# Designing a minibinder for a DUF192 domain-containing protein

The target is a DUF192 domain-containing protein from a Gammaproteobacteria bacterium.

Target sequence: MKRISNHASTYPTVSIVALIALLTVWSSIEGQIRSPLYLNELETLVVQTTEGLSAQFRVVTVTTDADQAQGLMHIRHLPIDRGMLFSYSRSQILSMWMKNTHVPLDMWFVDQRGQIQKVVPHTVPHSLDSIKSDTPVRVVIEVNAGLSALLGVTKGAVINHRVFQQR

Starting binder: MEREFELSVVLEEVREYLRRRGRTEITARAIREYFRDDLGLRPTGFRLSSEDGVDVFAFVAEPLD

Modelled complex:
Amino acid sequence: MKRISNHASTYPTVSIVALIALLTVWSSIEGQIRSPLYLNELETLVVQTTEGLSAQFRVVTVTTDADQAQGLMHIRHLPIDRGMLFSYSRSQILSMWMKNTHVPLDMWFVDQRGQIQKVVPHTVPHSLDSIKSDTPVRVVIEVNAGLSALLGVTKGAVINHRVFQQR
Amino acid sequence: MEREFELSVVLEEVREYLRRRGRTEITARAIREYFRDDLGLRPTGFRLSSEDGVDVFAFVAEPLD
């Protein structure tokens, strides 16, 4: 734990503050390397805009409470073709936040038929503000901020993904 | 014949296209208008990829009719 120095010094006792700081750094590092983004299987997602254009993503699907609570927390870079799909067992009003989330995101709130009901662009990193679906939805998709505008993804766009195929 | 147009090039061209028209906001509609008016093309989709940390965003477009 202590580095050796050329100074004639004593090795200070680790304070509670220093210990908390070290544990905080370790937790953040573990969240990066053990993220569902890297551990879960990649699945193909296609979004089809209301203008008939399409884009393909490689997403991970998160279904457990632990994976959904972590989400994209601690991730420092989200590749442009990547994202995360939060899948819930039933339609409900969903609430999301940006706690411990460094990457600004666009959020797509998707109903049980695979239709986008709400787009929230440019989420604020680290914000604890609640972002709600406003209507019952089954899925939230998180992608890099700005992609909704570039692709033309708005309410009414259709998501093609395994979670909407036969349940 | 579908052609691919890299994002950074498209954004530079669209910004100039809009400037000539007294506009500044880059939207999906403005991009489609640029492709139609300046290139005679219609966007049909996108190609996104990431390899070795290099992100690629390309517009895919084809000739109008």

All structures and effects on binding here are computed predictions, not measurements.

## Step 1: D55I

Binder D55, on strand 3, rests against target I80 and hydrogen-bonds to its backbone. In this model, D55I appears to leave the binder far worse at binding than the starting design, our first reference. Isoleucine finds no lasting contact, and the binder shifts. The likely cause is that a hydrocarbon side chain cannot form the hydrogen bond.

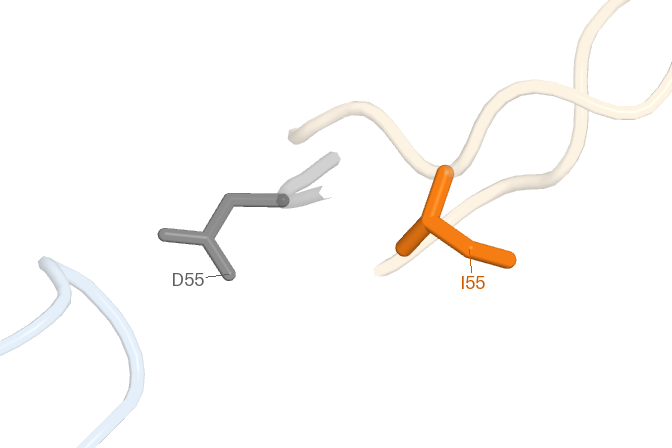
D55I, with the old binder laid onto the new pose, the old side chain gray and the new one orange; target residues, blue in close-ups, are too distant to be drawn. Only one of the repeated predictions is pictured each time, with dashes for its possible hydrogen bonds; the text goes by what most predictions agree on, which may be fewer bonds.

## Step 2: D38E

The binder is changed by D38E, at a helix 2 position with no regular target contact. What follows for predicted binding is essentially no net effect. Glutamate also stays clear of the target and keeps the charge, which probably explains the tolerance.

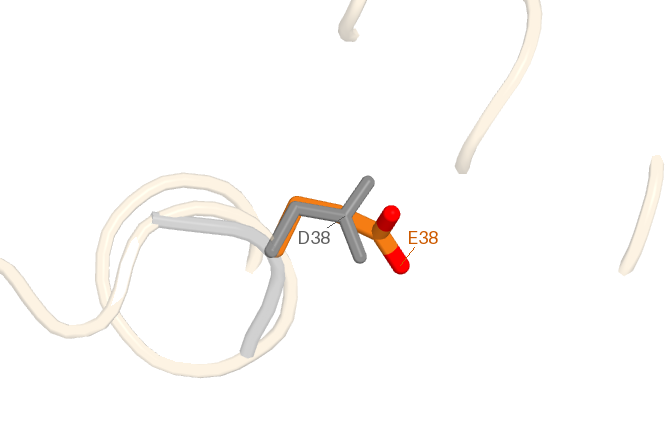
D38E, with no target residue near enough to draw.

## Step 3: D55P

Proline replaces binder D55, the hydrogen-bond partner of target I80. Due to this swap, the predicted interaction is severely undermined. P55 only grazes I80, and binder L48 loses its contact with that residue. Like isoleucine, proline cannot supply the bond, and it may also distort the strand.

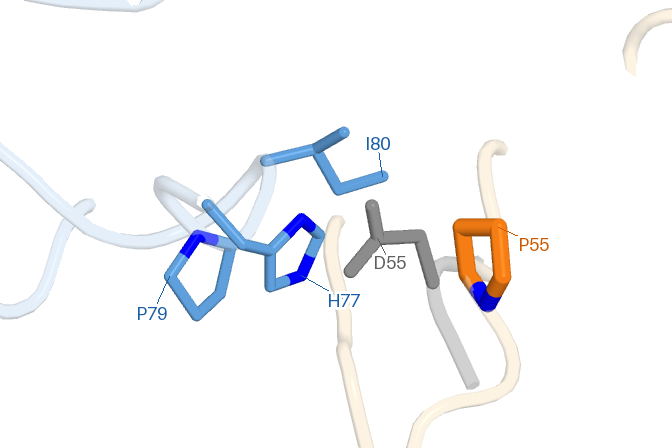
D55P beside target H77, P79 and I80.

## Step 4: P43H and F57P

Binder P43, on strand 2, brushes target L53, while binder F57, on strand 3, lies against target I80, L147, L150 and L151. In this model, the swaps appear to leave the binder worse at binding. H43 settles against L53, but P57 retains only I80, and the pose moves. Losing the aromatic ring's cover over the leucines is a plausible cause, though neither swap is tested alone.

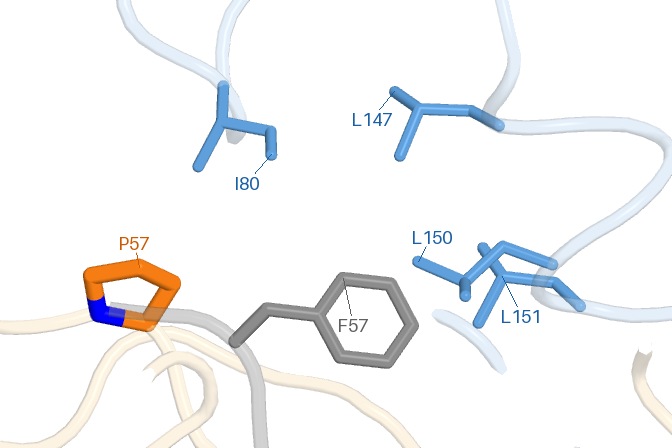
F57P with target I80, L147, L150 and L151.

## Step 5: S49Y and D55T

The binder is changed at S49, which skims target I80 and D81 from strand 2, and at D55, which bonds to the I80 backbone. What follows for predicted binding is severe impairment. The binder repositions, and neither new residue holds a contact. Threonine's short, neutral side chain seems a poor substitute for aspartate, although Y49 may contribute.

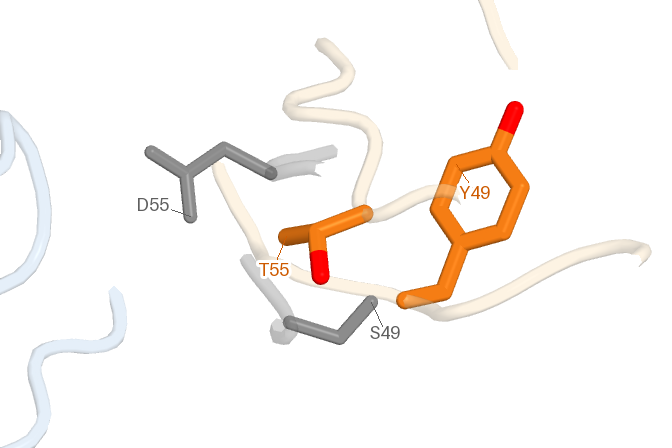
D55T and S49Y, with the old binder laid onto the new pose and no target residue within drawing range.

## Step 6: G45A

Binder G45, on strand 2, lightly touches target L53 and S54. With G45A, the predicted strength of the interaction is largely undisturbed. Alanine keeps those light contacts, but the pose shifts: binder A28 and I31 engage target A149 and L150, while binder L7, F46 and L48 each lose contact with a hydrophobic partner. Steps 1 and 5 show the same exchange, so it alone probably does not explain their losses.

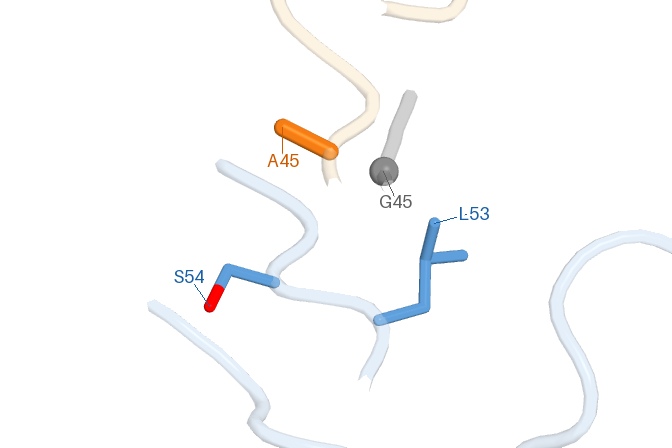
G45A next to target L53 and S54.

## Step 7: I31V and F46P

Binder I31, on helix 2, grazes target L150. Binder F46, on strand 2, nestles against target L53, A55 and L151 and shares a backbone hydrogen bond with S54. In this model, the swaps appear to leave the binder far worse at binding. No reliable pose emerges, so new contacts cannot be read. Proline lacks the backbone NH used in strand pairing, a possible cause that cannot be separated from I31V.

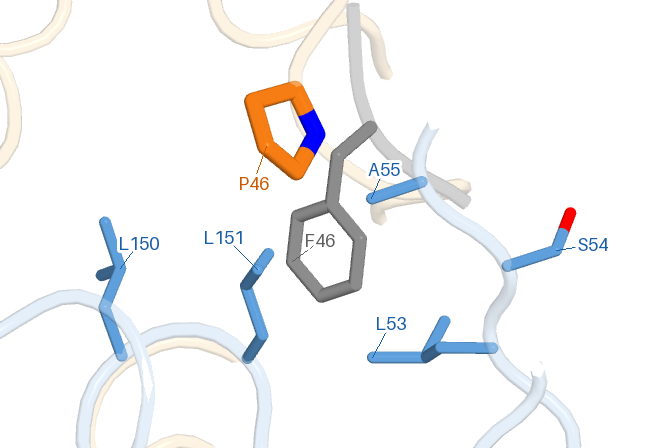
F46P with target L53, S54, A55, L150 and L151.

## Step 8: D55M and V56H

The binder is changed at D55, bonded to target I80, and at neighboring V56, which only brushes I80. What follows for predicted binding is heavy impairment. The pose shifts, and neither replacement keeps hold of the target. The missing aspartate again seems a sufficient explanation, leaving the role of H56 unknown.

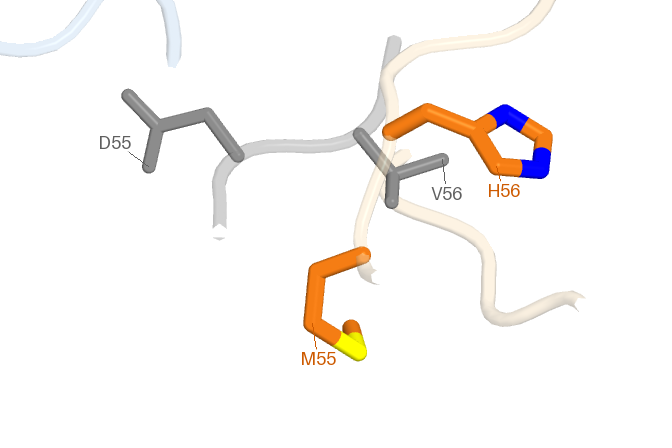
D55M and V56H, with the old binder laid onto the new pose and no target residue close enough to show.

## Step 9: T27D

Binder T27 sits in the loop before helix 2, without a persistent target contact. Due to T27D, the predicted interaction is reinforced, and this design becomes the reference.

D27 itself only skims target A149. Next to it, binder A28 gains a backbone hydrogen bond with A149 and binder I31 settles on target L150; farther away, binder S50 bonds to target R58. In exchange, binder R32 leaves target E51, F46 loses its bond to target S54, and L48 leaves target I80. Aspartate often caps the start of a helix, so it may help indirectly by steadying helix 2.

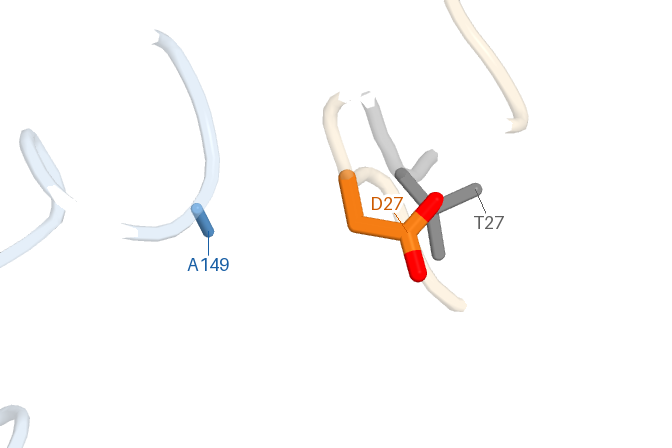
T27D near target A149.

## Step 10: F46L and V56L

In the new reference, binder F46 leans on target L53 and L151, and binder V56 grazes target I80. In this model, the two leucines appear to leave the binder far worse at binding. L46 contacts target A55 and L151 and makes backbone bonds with S54 and Q56, while L56 has no stable partner. The pose shifts, separating binder L7 from target L150 and binder L48 from target F57. Extra strand pairing apparently does not compensate, and either swap could be responsible.

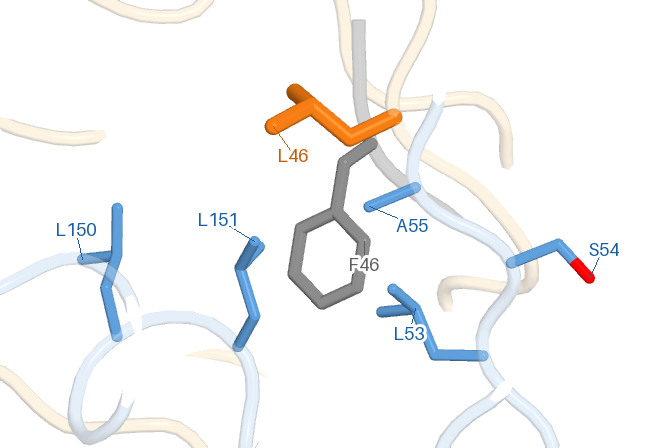
F46L with target L53, S54, A55, L150 and L151.

## Step 11: F46V and E62V

The binder is changed at F46, which rests on target L53 and L151, and at E62, a strand 3 residue with no regular contact. What follows for predicted binding is enhancement, so both swaps join T27D in the reference.

V46 keeps both leucine contacts, and it and binder T44 form backbone bonds with target S54. Binder R32 returns to target E51, although binder S50 loses its bonds to target R58 and D81. V62 stays off the interface. Valine favors strands, so either swap could steady the binder's sheet, and neither can take sole credit.

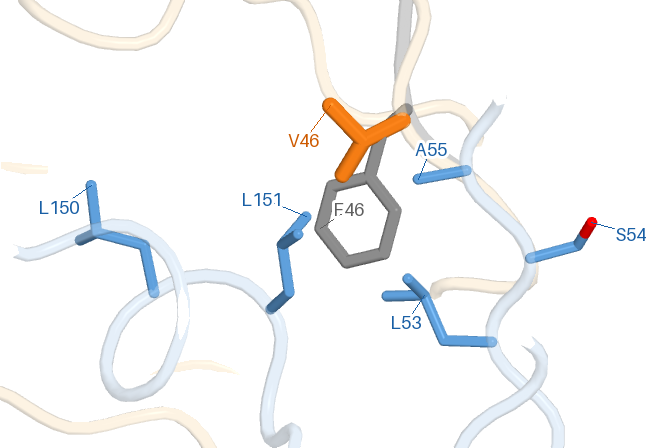
F46V with target L53, S54, A55, L150 and L151.

## Step 12: T44R and L48F

On binder strand 2, T44 makes a backbone bond with target S54, and L48 fits against target F57, I80 and D81. Due to these swaps, the predicted interaction is badly undermined. R44 preserves the bond and F48 adds target Q56 to leucine's contacts, but binder F57 loses target L147. The larger ring may crowd this patch, though arginine could also be at fault.

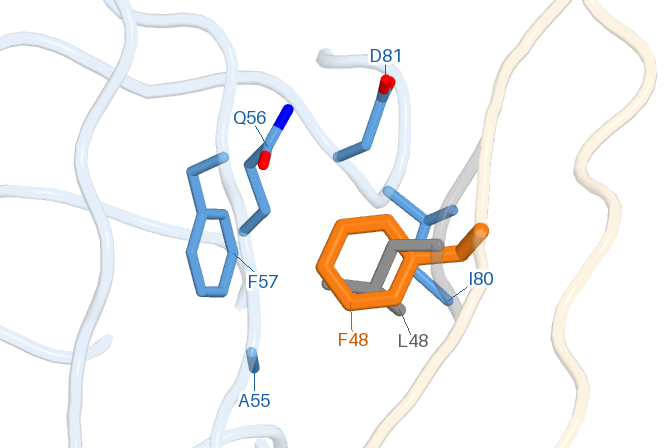
L48F among target A55, Q56, F57, I80 and D81.

## Step 13: I26A and A58H

Neither binder I26, in a loop, nor binder A58, on strand 3, has a lasting target contact. In this model, the swaps appear to leave the binder far worse at binding. A26 reaches target L150, and H58 stays clear. Binder L7 loses target L150, V46 loses target L151, and D55 loses its bond to target I80. Such scattered effects may reflect altered packing within the binder.

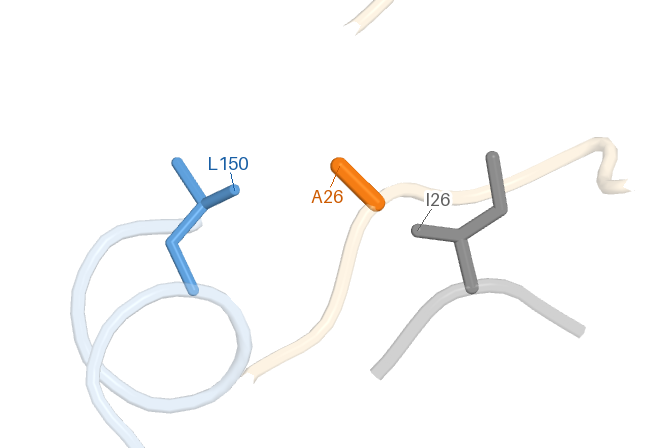
I26A beside target L150.

## Step 14: E13A and G45A

The binder is changed at E13, on helix 1 and out of contact, and at G45, which brushes target L53 and S54. What follows for predicted binding is no appreciable net effect, and the reference stands. The contacts are unchanged. As in step 6, position 45 seems to have room for a methyl group but to gain nothing from it.

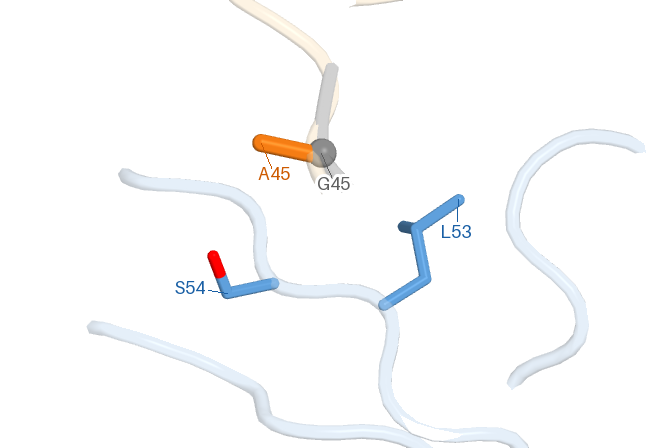
G45A alongside target L53 and S54.

## Step 15: D27Y and T44V

Binder D27 skims target A149, and binder T44 shares a backbone bond with target S54. Due to these swaps, the predicted interaction is undermined. Both contacts survive, so they do not explain the decline. Losing a helix cap would fit step 9, but T44V may also matter.

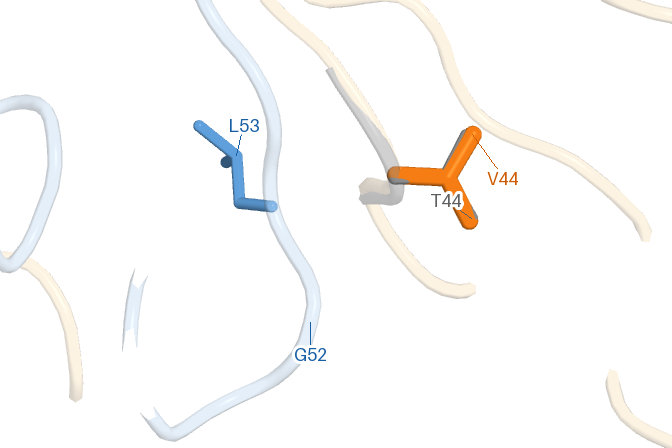
T44V near target G52 and L53.

## Step 16: S50P and D55L

Binder S50, on strand 2, lightly touches target R58, P79 and D81, while binder D55 bonds to target I80. In this model, the swaps appear to leave the binder far worse at binding. P50 has no dependable contact, and L55 merely grazes R58. Binder V46 trades target L53 for A55 and Q56. The result fits the other replacements of D55, though proline may add to the loss.

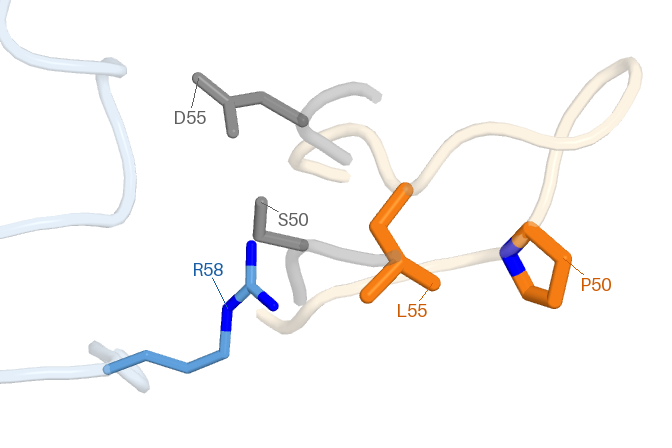
D55L and S50P near target R58, with the old binder laid onto the new pose.

## Step 17: L48Q

The binder is changed at L48, which lies against target F57, I80 and D81. What follows for predicted binding is impairment. Glutamine leaves those partners and hydrogen-bonds to target R58, while binder L7 and V46 lose target L150 and L53, respectively. The polar bond probably fails to repay the lost hydrophobic packing. Together with step 12, this suggests a preference for a medium-sized nonpolar side chain.

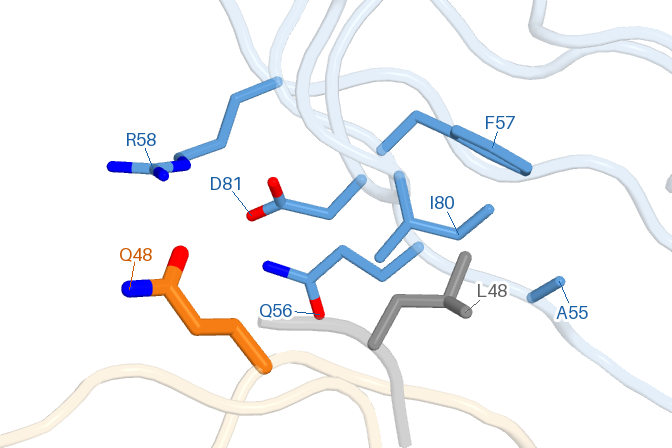
L48Q with target A55, Q56, F57, R58, I80 and D81.

## The final design

The best design comes from step 11 and carries T27D, F46V and E62V. It is predicted to bind far better than the starting design, with a confidently modelled interface.

Final binder: MEREFELSVVLEEVREYLRRRGRTEIDARAIREYFRDDLGLRPTGVRLSSEDGVDVFAFVAVPLD

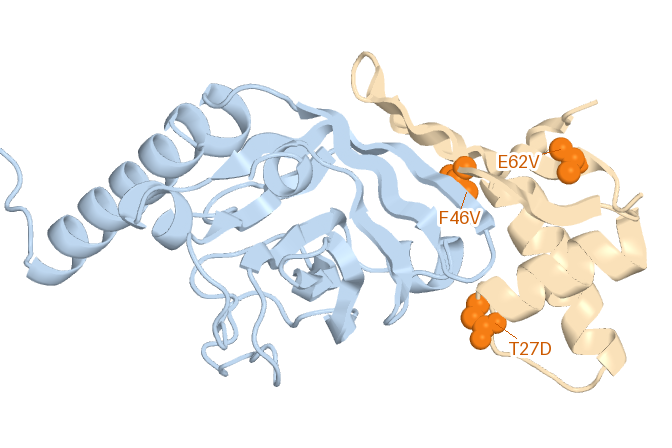
The final complex, with the target pale blue, the binder pale orange and the side chains that differ from the start as orange spheres.

## What this target wants from a binder

The predictions favor hydrophobic cover for the target's nonpolar surface. Binder F57 spans target I80, L147, L150 and L151 with its aromatic ring, and binder L7 and I31 add aliphatic contacts to L150. Position 48 suits leucine, set against target F57, I80 and D81. Position 46 accommodates a compact valine against target L53 and L151, although its benefit is seen only together with E62V.

Among polar features, the predictions most clearly favor aspartate at binder position 55, bonded to the backbone of target I80: every design that replaces it fares far worse. They also favor aspartate at 27, just ahead of the backbone bond between binder A28 and target A149. Binder residues 44 and 46 pair with target S54 through their backbones, and binder R32 rests on target E51.

The predictions argue against replacing D55 or putting glutamine at 48. On the weaker evidence of paired swaps, they also discourage proline in the contacting strands, a bulky ring at 48, and changing I26 and A58 together. Added contacts alone are a poor guide, since several designs gain them and still lose predicted binding.